Fitting a nanobody to a corrinoid adenosyltransferase

The target is a corrinoid adenosyltransferase from Flavobacteriales, an enzyme of vitamin B12 metabolism. The site spans its N-terminal strands and loops and neighboring helices.

Target: MRIYTRTGDDGTTSLFGGQRISKDDLRIEAYGTLDELNVCLGALGSHAVVAESSDLSFLRSVQSDVFSWGSHLATTDPKMIQHLPEVPGGRVAEMEAWMDEKNEALEPLTQFLLPGGHLAIADAHACRVVCRRAERRVISLANSTDVPEGLVAYLNRLSDVFFVWSRVLHKALDVPEIPWESTP

Starting nanobody: QVQLVESGGGSVQAGGSLRLSCAASGVIFGIILMGWFRQAPGKQREFVAAIDVIYGTTYYADSVKGRFTITRDNAKNTMYLQMDSLKPEDTAVYYCNALVRRGSGDNENYWGQGTQVTVSS

Folding the sequences together gives this model.
């Protein structure tokens, strides 16, 4: 079985039902960035400190949600664009509860932090910044067409989840947080 | 390559029911949406119903809402369209479609060969 098809060699791609649009269309940019986010989630989940934690199932549920959101963006038919939630309801509240619980065990943040210190922590930050880019691409698309209700709120909250997760990983891995400081 | 095989078409009297099946096979990138389109003689192909692969979220054209039900059997990788209260206007060739995500915004459609549905008054 050949993996390549050549149908996109003219710079176009397909939406549900066979419609072709440019590969650089805002719609393609939005759900392509959601795909990139899902790759970053996979990288984060590949670290033992995450894969062996009780939070792995939460991460996998986020991957499923992101995949489903991408499916909704893969059509322009108004009858297929539905208001929320088509992803299970209550996900934003679950994210908020997760963060509130984790924050109880973290010291208050008093300084600006640099990302890094361990590959797992860097991958959590990669999830955060790609998530924020996905949000911007969805907002750009929303200026010219309908997008699924609640998607922006989901991505906005999810980026906060990865910031908190990075701090959880610092603690779990016993890696010091890296304060930003002016040079002398 | 993804192959889609429809079955279940046929002839029925108005008010009757039919159940279409679409079995998907092949190894490729992930299927994200599956659905049904139909084409009556002399008309353009039109959307009928779709289902999202992850959560089973369903979508329907207004002309079939309340009469048709789309479902998916995850274990068999098979999609079904239950068609109730059929009308002569539902007469068409019904096509299964799958949208496959190849990554980073690149997608492909796959179509079945179609199955005839005929509704007599």
């Amino acid at each position: 079985m050949r993996i390549y098809t050549r149908t996109g060699d003219d710079g176009t791609t397909s939406l549900f039902g066979g419609q072709r649009i440019s590969k650089d269309d805002l719609r393609i940019e939005a759900y392509g960035t959601l795909d990139e986010l899902n790759v970053c989630l996979g990288a984060l989940g590949s670290h033992a400190v995450v894969a062996e934690s009780s939070d792995l199932s939460f991460l996998r549920s986020v991957q499923s949600d992101v995949f489903s959101w991408g499916s909704h963006l893969a059509t322009t038919d108004p009858k297929m664009i539905q208001h929320l939630p088509e992803v299970p309801g209550g996900r934003v509240a679950e994210m908020e509860a997760w963060m509130d619980e984790k924050n109880e065990a973290l010291e208050p943040l008093t300084q600006f932090l640099l990302p890094g210190g361990h590959l797992a922590i860097a991958d959590a930050h990669a999830c955060r910044v790609v998530c924020r880019r996905a949000e911007r691409r969805v907002i750009s698309l929303a200026n010219s067409t309908d997008v699924p209700e609640g998607l922006v709120a989901y991505l906005n909250r999810l980026s906060d989840v990865f910031f908190v997760w990075s701090r959880v990983l610092h603690k779990a891995l016993d890696v010091p947080e890296i304060p930003w400081e002016s040079t002398p | 390559q993804v192959q889609l095989v429809e079955s279940g078409g046929g002839s029925v009297q108005a008010g009757g029911s039919l159940r279409l099946s679409c079995a998907a096979s092949g190894v490729i990138f992930g299927i994200i949406l599956m659905g049904w389109f139909r084409q009556a003689p002399g008309k353009q192909r039109e959307f009928v119903a779709a289902i999202d692969v992850i959560y089973g979220t369903t979508y329907y054209a207004d002309s079939v809402k309340g009469r048709f039900t789309i479902t998916r059997d995850n274990a068999k990788n098979t999609m079904y369209l239950q068609m109730d209260s059929l009308k002569p206007e539902d007469t068409a060739v019904y096509y299964c479609n799958a949208l496959v995500r190849r990554g980073s915004g690149d997608n492909e459609n796959y179509w079945g060969q179609g199955t005839q549905v005929t509704v007599s008054s």

All structures and outcomes here are computed predictions, plausible but unverified. Numbering is sequential along each chain, not by antibody scheme. Substitutions are always in the nanobody, and each round is compared with the best design so far.

Q: Is aspartate in place of Asn107 worth synthesizing for tighter binding?

A: Likely yes; predicted binding improves, and it stays. This CDR3 position still hydrogen-bonds to target Thr13, Ser14 and Tyr31, while the binder's Arg101 loses its salt bridge to target Asp35. The contacts don't explain the gain.

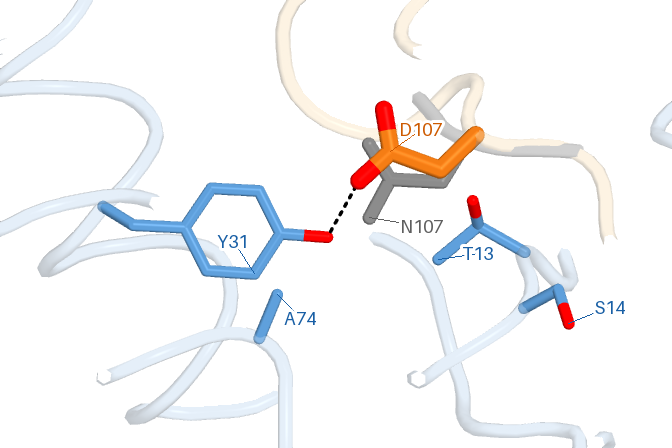
Aspartate (orange) replaces Asn107 (gray) near target Thr13, Ser14 and Tyr31 (blue). The close-ups each come from a single predicted structure, whose polar contacts are dashed; the discussion ignores those that don't recur across predictions.

Q: Is the binder improved by lysine in place of Tyr59 and threonine in place of Arg101?

A: It appears not; predicted binding is far worse, with no reliable pose. Tyr59, in CDR2, lay against target His72, Met80 and His83, and Arg101 against target Tyr31. Lysine may poorly replace a ring, but either substitution could be responsible.

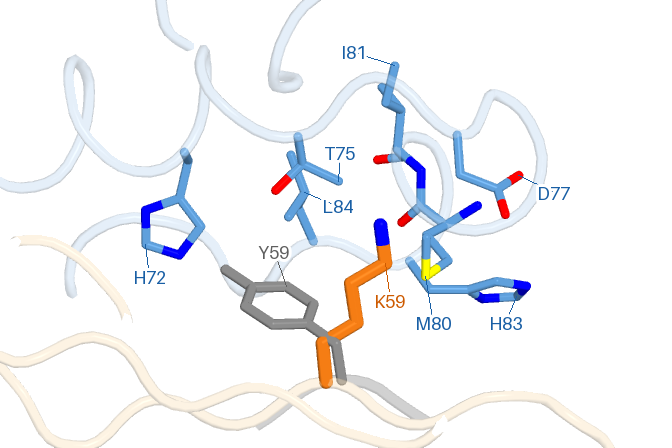
Lysine replaces Tyr59 near target His72, Met80 and His83.

Q: Do glycine in place of Ile54, tryptophan in place of Tyr55 and tyrosine in place of Gly105 make a better binder?

A: Yes, predicted better, and all three carry forward. Gly54 gives up contact with target Phe67. Trp55 keeps a hydrogen bond to target Asp65 and extends to its Trp69 and His72, while Tyr105 adds packing on target Ile28 and Gly32. Broader aromatic coverage plausibly helps, though the credit can't be divided.

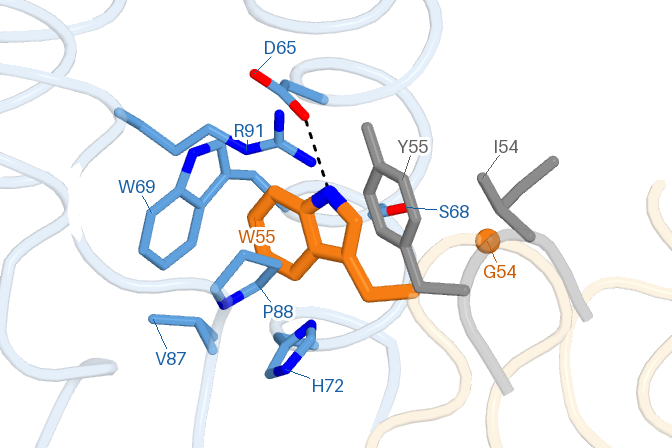
Tryptophan replaces Tyr55 and glycine replaces Ile54 near target Asp65, Trp69 and His72.

Q: Would methionine in place of Tyr59, aspartate in place of Asn97 and serine in place of Arg101 weaken binding?

A: No, predicted binding is about the same, and they are not kept. Met59 trades target His72 and Met80 for Ile81, Asp97 engages target Phe16 and Gly17, and Ser101 loses a hydrogen bond to target Tyr31. Gains and losses may cancel.

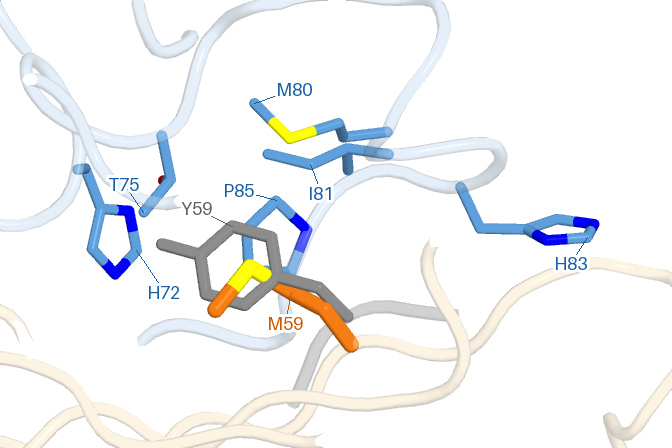
Methionine replaces Tyr59 near target His72, Ile81 and Pro85.

Q: What do arginines in place of Ser104 and Tyr105 do to target engagement?

A: They are predicted to weaken it, so neither stays. Position 104 loses its hydrogen bond to target Asp35, and position 105 leaves target Ile28, though it reaches Asp35. Placing more positive charge near that acid seems not to compensate.

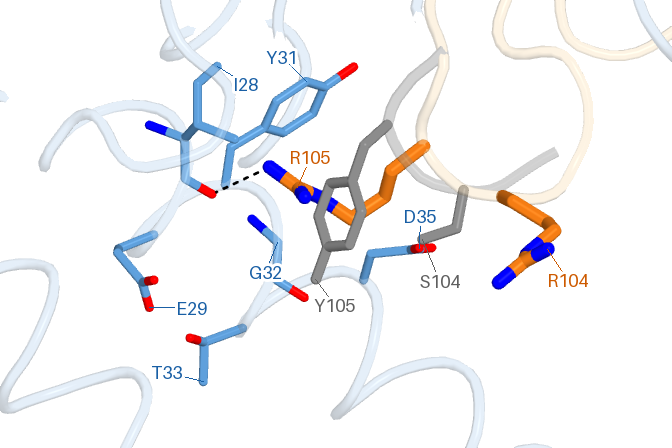
Arginines replace Ser104 and Tyr105 near target Ile28, Gly32 and Asp35.

Q: Weaker or stronger: proline in place of Leu99, histidine in place of Glu108 and tyrosine in place of Asn109?

A: Much weaker, by prediction. Pro99 loses leucine's hold on target Leu15 and Phe16, His108 loses a salt bridge to target Arg20, and Tyr109 drops hydrogen bonds to the target backbone at Leu15, Gly17 and Gly18. Any of these could matter.

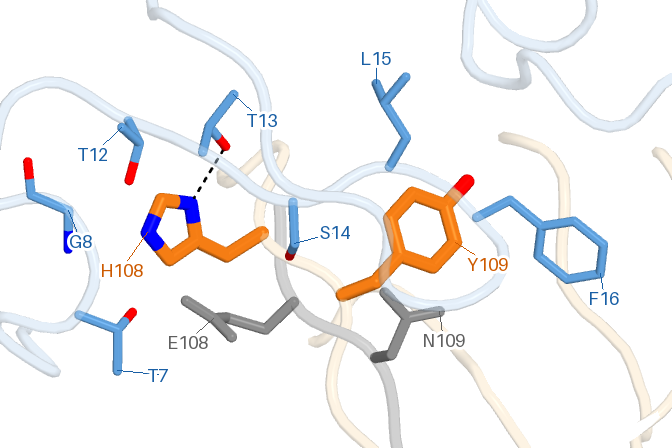
Histidine replaces Glu108 and tyrosine replaces Asn109 near target Thr7, Leu15 and Phe16.

Q: Is tyrosine in place of Leu33, with asparagine in place of Asp52, worth making?

A: Likely yes; predicted binding improves, and both carry forward. In CDR1, Leu33 rested only on target Phe16, whereas Tyr33 also reaches His72, Ala74, Thr75 and Met80. Asp52 only grazed the target, but Asn52 hydrogen-bonds to its Ser71 and His72. The larger ring and the amide, which can donate hydrogen bonds, may both contribute.

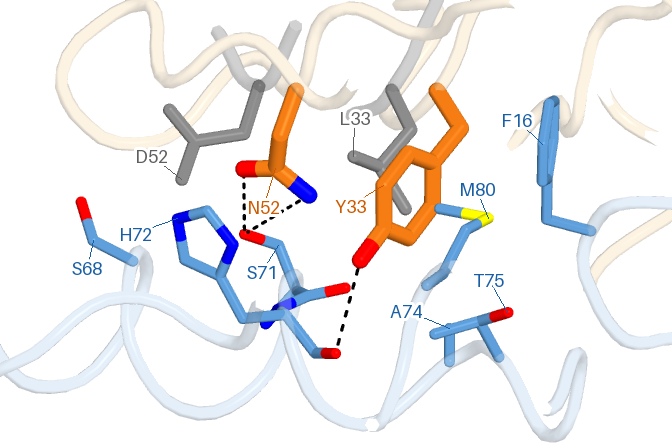
Tyrosine replaces Leu33 and asparagine replaces Asp52 near target Phe16, Ser71 and His72.

Q: Does tyrosine in place of Gly54 improve the binder?

A: It appears not; predicted binding falls sharply, and no convincing pose emerges. Gly54's backbone hydrogen-bonded to target His72. Isoleucine once fit here, but with its neighbors changed, CDR2 may now lack room for a ring.

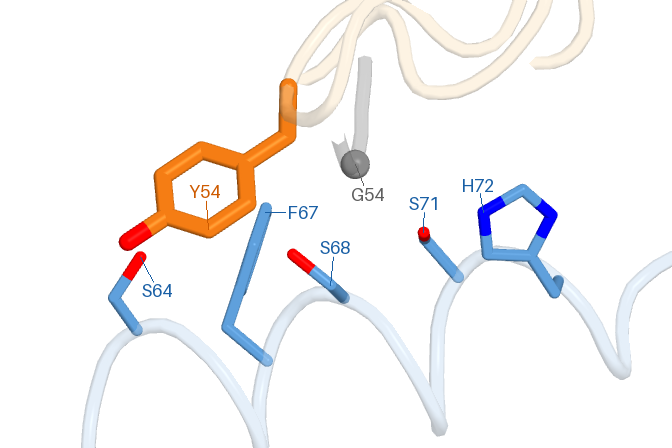
Tyrosine replaces Gly54, overlaid on the earlier pose, near target Phe67, Ser68 and His72.

Q: Do tyrosine in place of Trp55 and aspartate in place of Asn109 give a better binder?

A: No, predicted far worse, with no dependable pose. Trp55 covered target Trp69, His72 and Pro88, and Asn109 bonded to the backbone of target Leu15. Tyrosine sat at 55 originally, casting some suspicion on aspartate, which cannot donate that bond, but neither is tested alone.

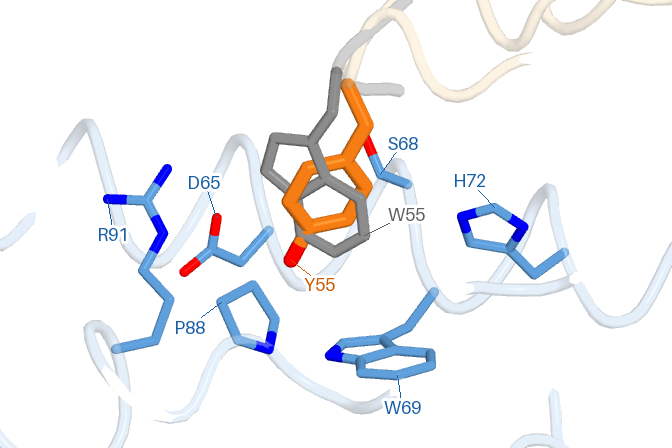
Tyrosine replaces Trp55 near target Asp65, Trp69 and Pro88.

Q: Would threonine in place of Gly54 bind less well?

A: Yes, far less well in the model, which finds no settled pose. Even a modest side chain seems to disrupt the approach to target His72, suggesting this loop now needs glycine's size or flexibility.

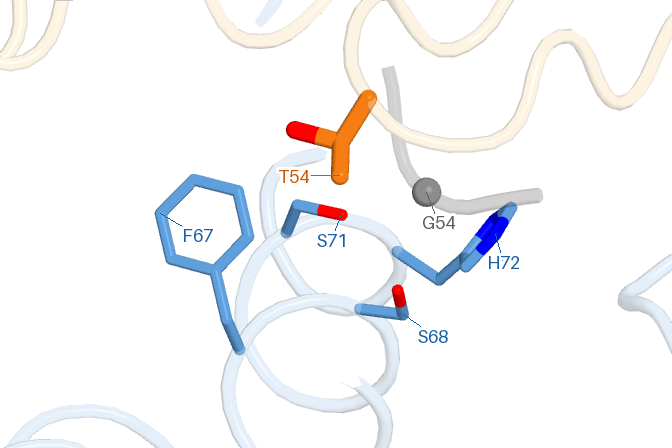
Threonine replaces Gly54, overlaid on the earlier pose, near target Ser68, Ser71 and His72.

Q: How does engagement change with glutamate in place of Tyr33, leucine in place of Gly35 and serine in place of Asn52?

A: It is expected to become much weaker; the pose is uncertain. Glutamate puts charge where a ring met target Phe16 and Met80, leucine adds bulk where glycine skirted Phe16, and serine may fall short of target Ser71 and His72. Their effects can't be separated.

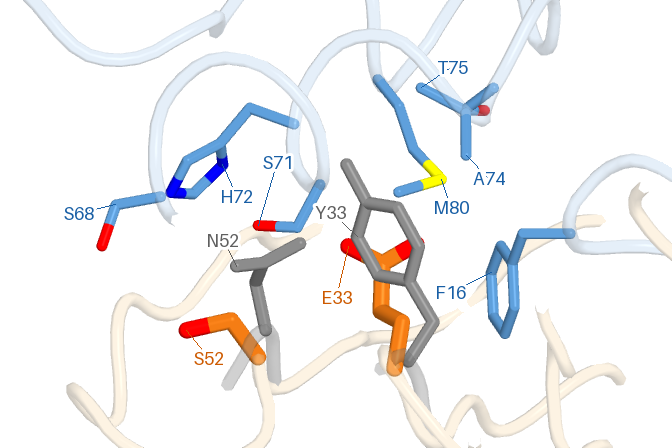
Glutamate replaces Tyr33 and serine replaces Asn52, overlaid on the earlier pose, near target Phe16, Ser71 and His72.

Q: Weaker or stronger: lysine in place of Leu99?

A: Predicted much weaker, without a trustworthy pose. Leucine nestled against target Ser14, Leu15 and Phe16, a largely nonpolar patch where burying a charge is probably costly.

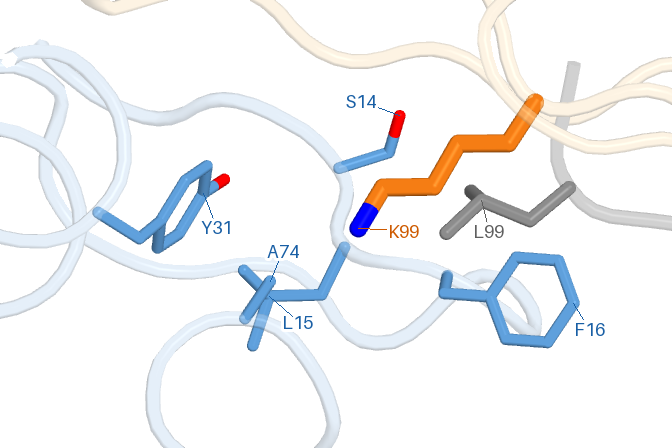
Lysine replaces Leu99 near target Ser14, Leu15 and Phe16.

Q: Is asparagine in place of Phe29 worth synthesizing?

A: No, predicted binding is worse. Phenylalanine leaned on target Ile3, while asparagine finds no lasting partner. The ring may supply nonpolar contact or help shape CDR1.

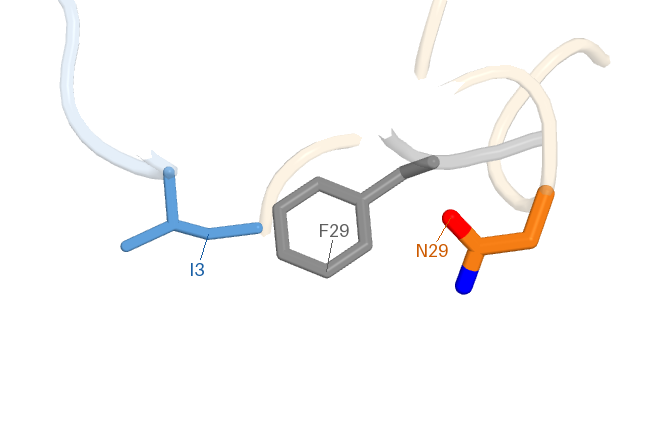
Asparagine replaces Phe29 near target Ile3.

Q: Is the binder improved by isoleucine in place of Met34?

A: It appears so; predicted binding is better, and isoleucine stays. Both residues only brush target Phe16, and the binder's Phe29 even loses target Ile3. The contacts don't account for this, though packing inside the nanobody might.

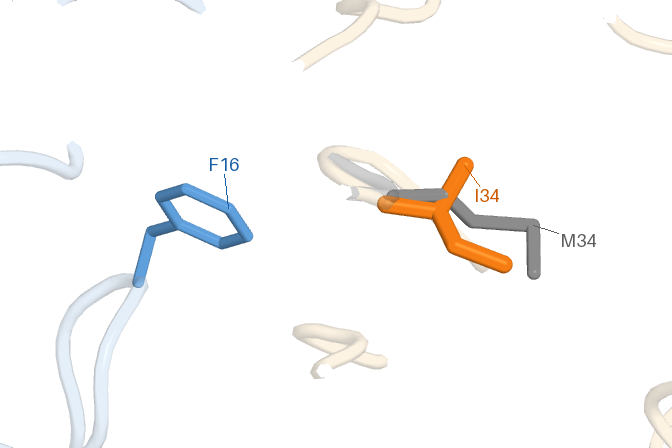
Isoleucine replaces Met34 near target Phe16.

Q: Does proline in place of Gly35 make a better binder?

A: No, predicted far worse, with no credible pose. Glycine hardly touched target Phe16, so proline may crowd that ring or distort the nanobody's backbone.

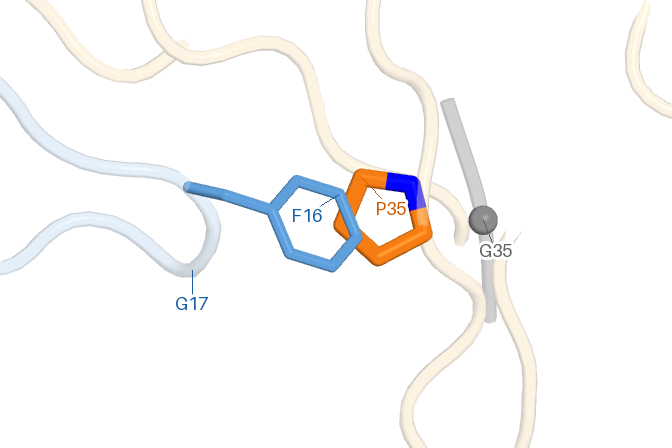
Proline replaces Gly35, overlaid on the earlier pose, near target Phe16 and Gly17.

Q: Would glutamine in place of Leu99 bind less well?

A: Yes, predicted binding is far poorer and the pose unresolved. Glutamine is uncharged, so the patch at target Leu15 and Phe16 seems to disfavor polar groups generally.

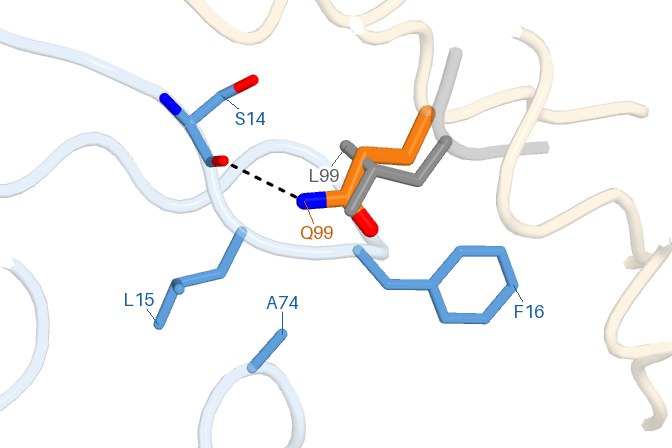
Glutamine replaces Leu99 near target Ser14, Leu15 and Phe16.

The best design overall comes from the Met34 round and carries Tyr33, Ile34, Asn52, Gly54, Trp55, Tyr105 and Asp107. It is predicted to bind far better than the start, with a confidently modelled interface.

Final nanobody: QVQLVESGGGSVQAGGSLRLSCAASGVIFGIIYIGWFRQAPGKQREFVAAINVGWGTTYYADSVKGRFTITRDNAKNTMYLQMDSLKPEDTAVYYCNALVRRGSYDDENYWGQGTQVTVSS

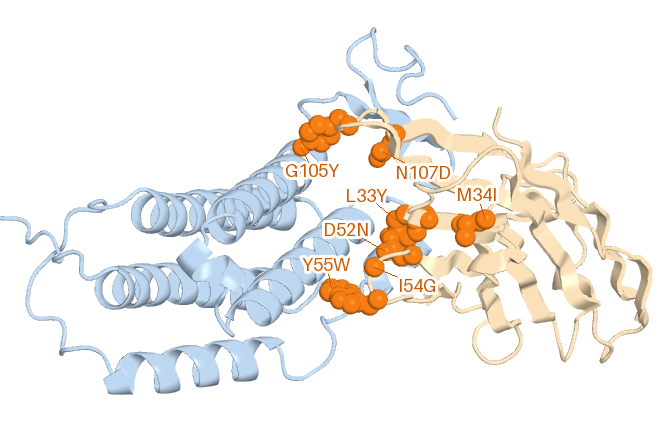
The final complex, with the target pale blue, the binder pale orange and the changed side chains as orange spheres.

The predictions favor nonpolar cover for target Phe16, supplied by the binder's Leu99, Tyr33, Phe37 and Phe47. Around target His72, they favor aromatic rings at binder positions 33 and 55 and an amide at 52, with Tyr59 adding contact. In CDR3, Tyr105 packs against the target, while Glu108 and Asn109 supply hydrogen bonds. Ile34 and Asp107 are preferred for less obvious reasons.

In this setting, the predictions argue for keeping glycine at binder positions 35 and 54, and against polar residues at 29 or 99 and paired arginines at 104 and 105.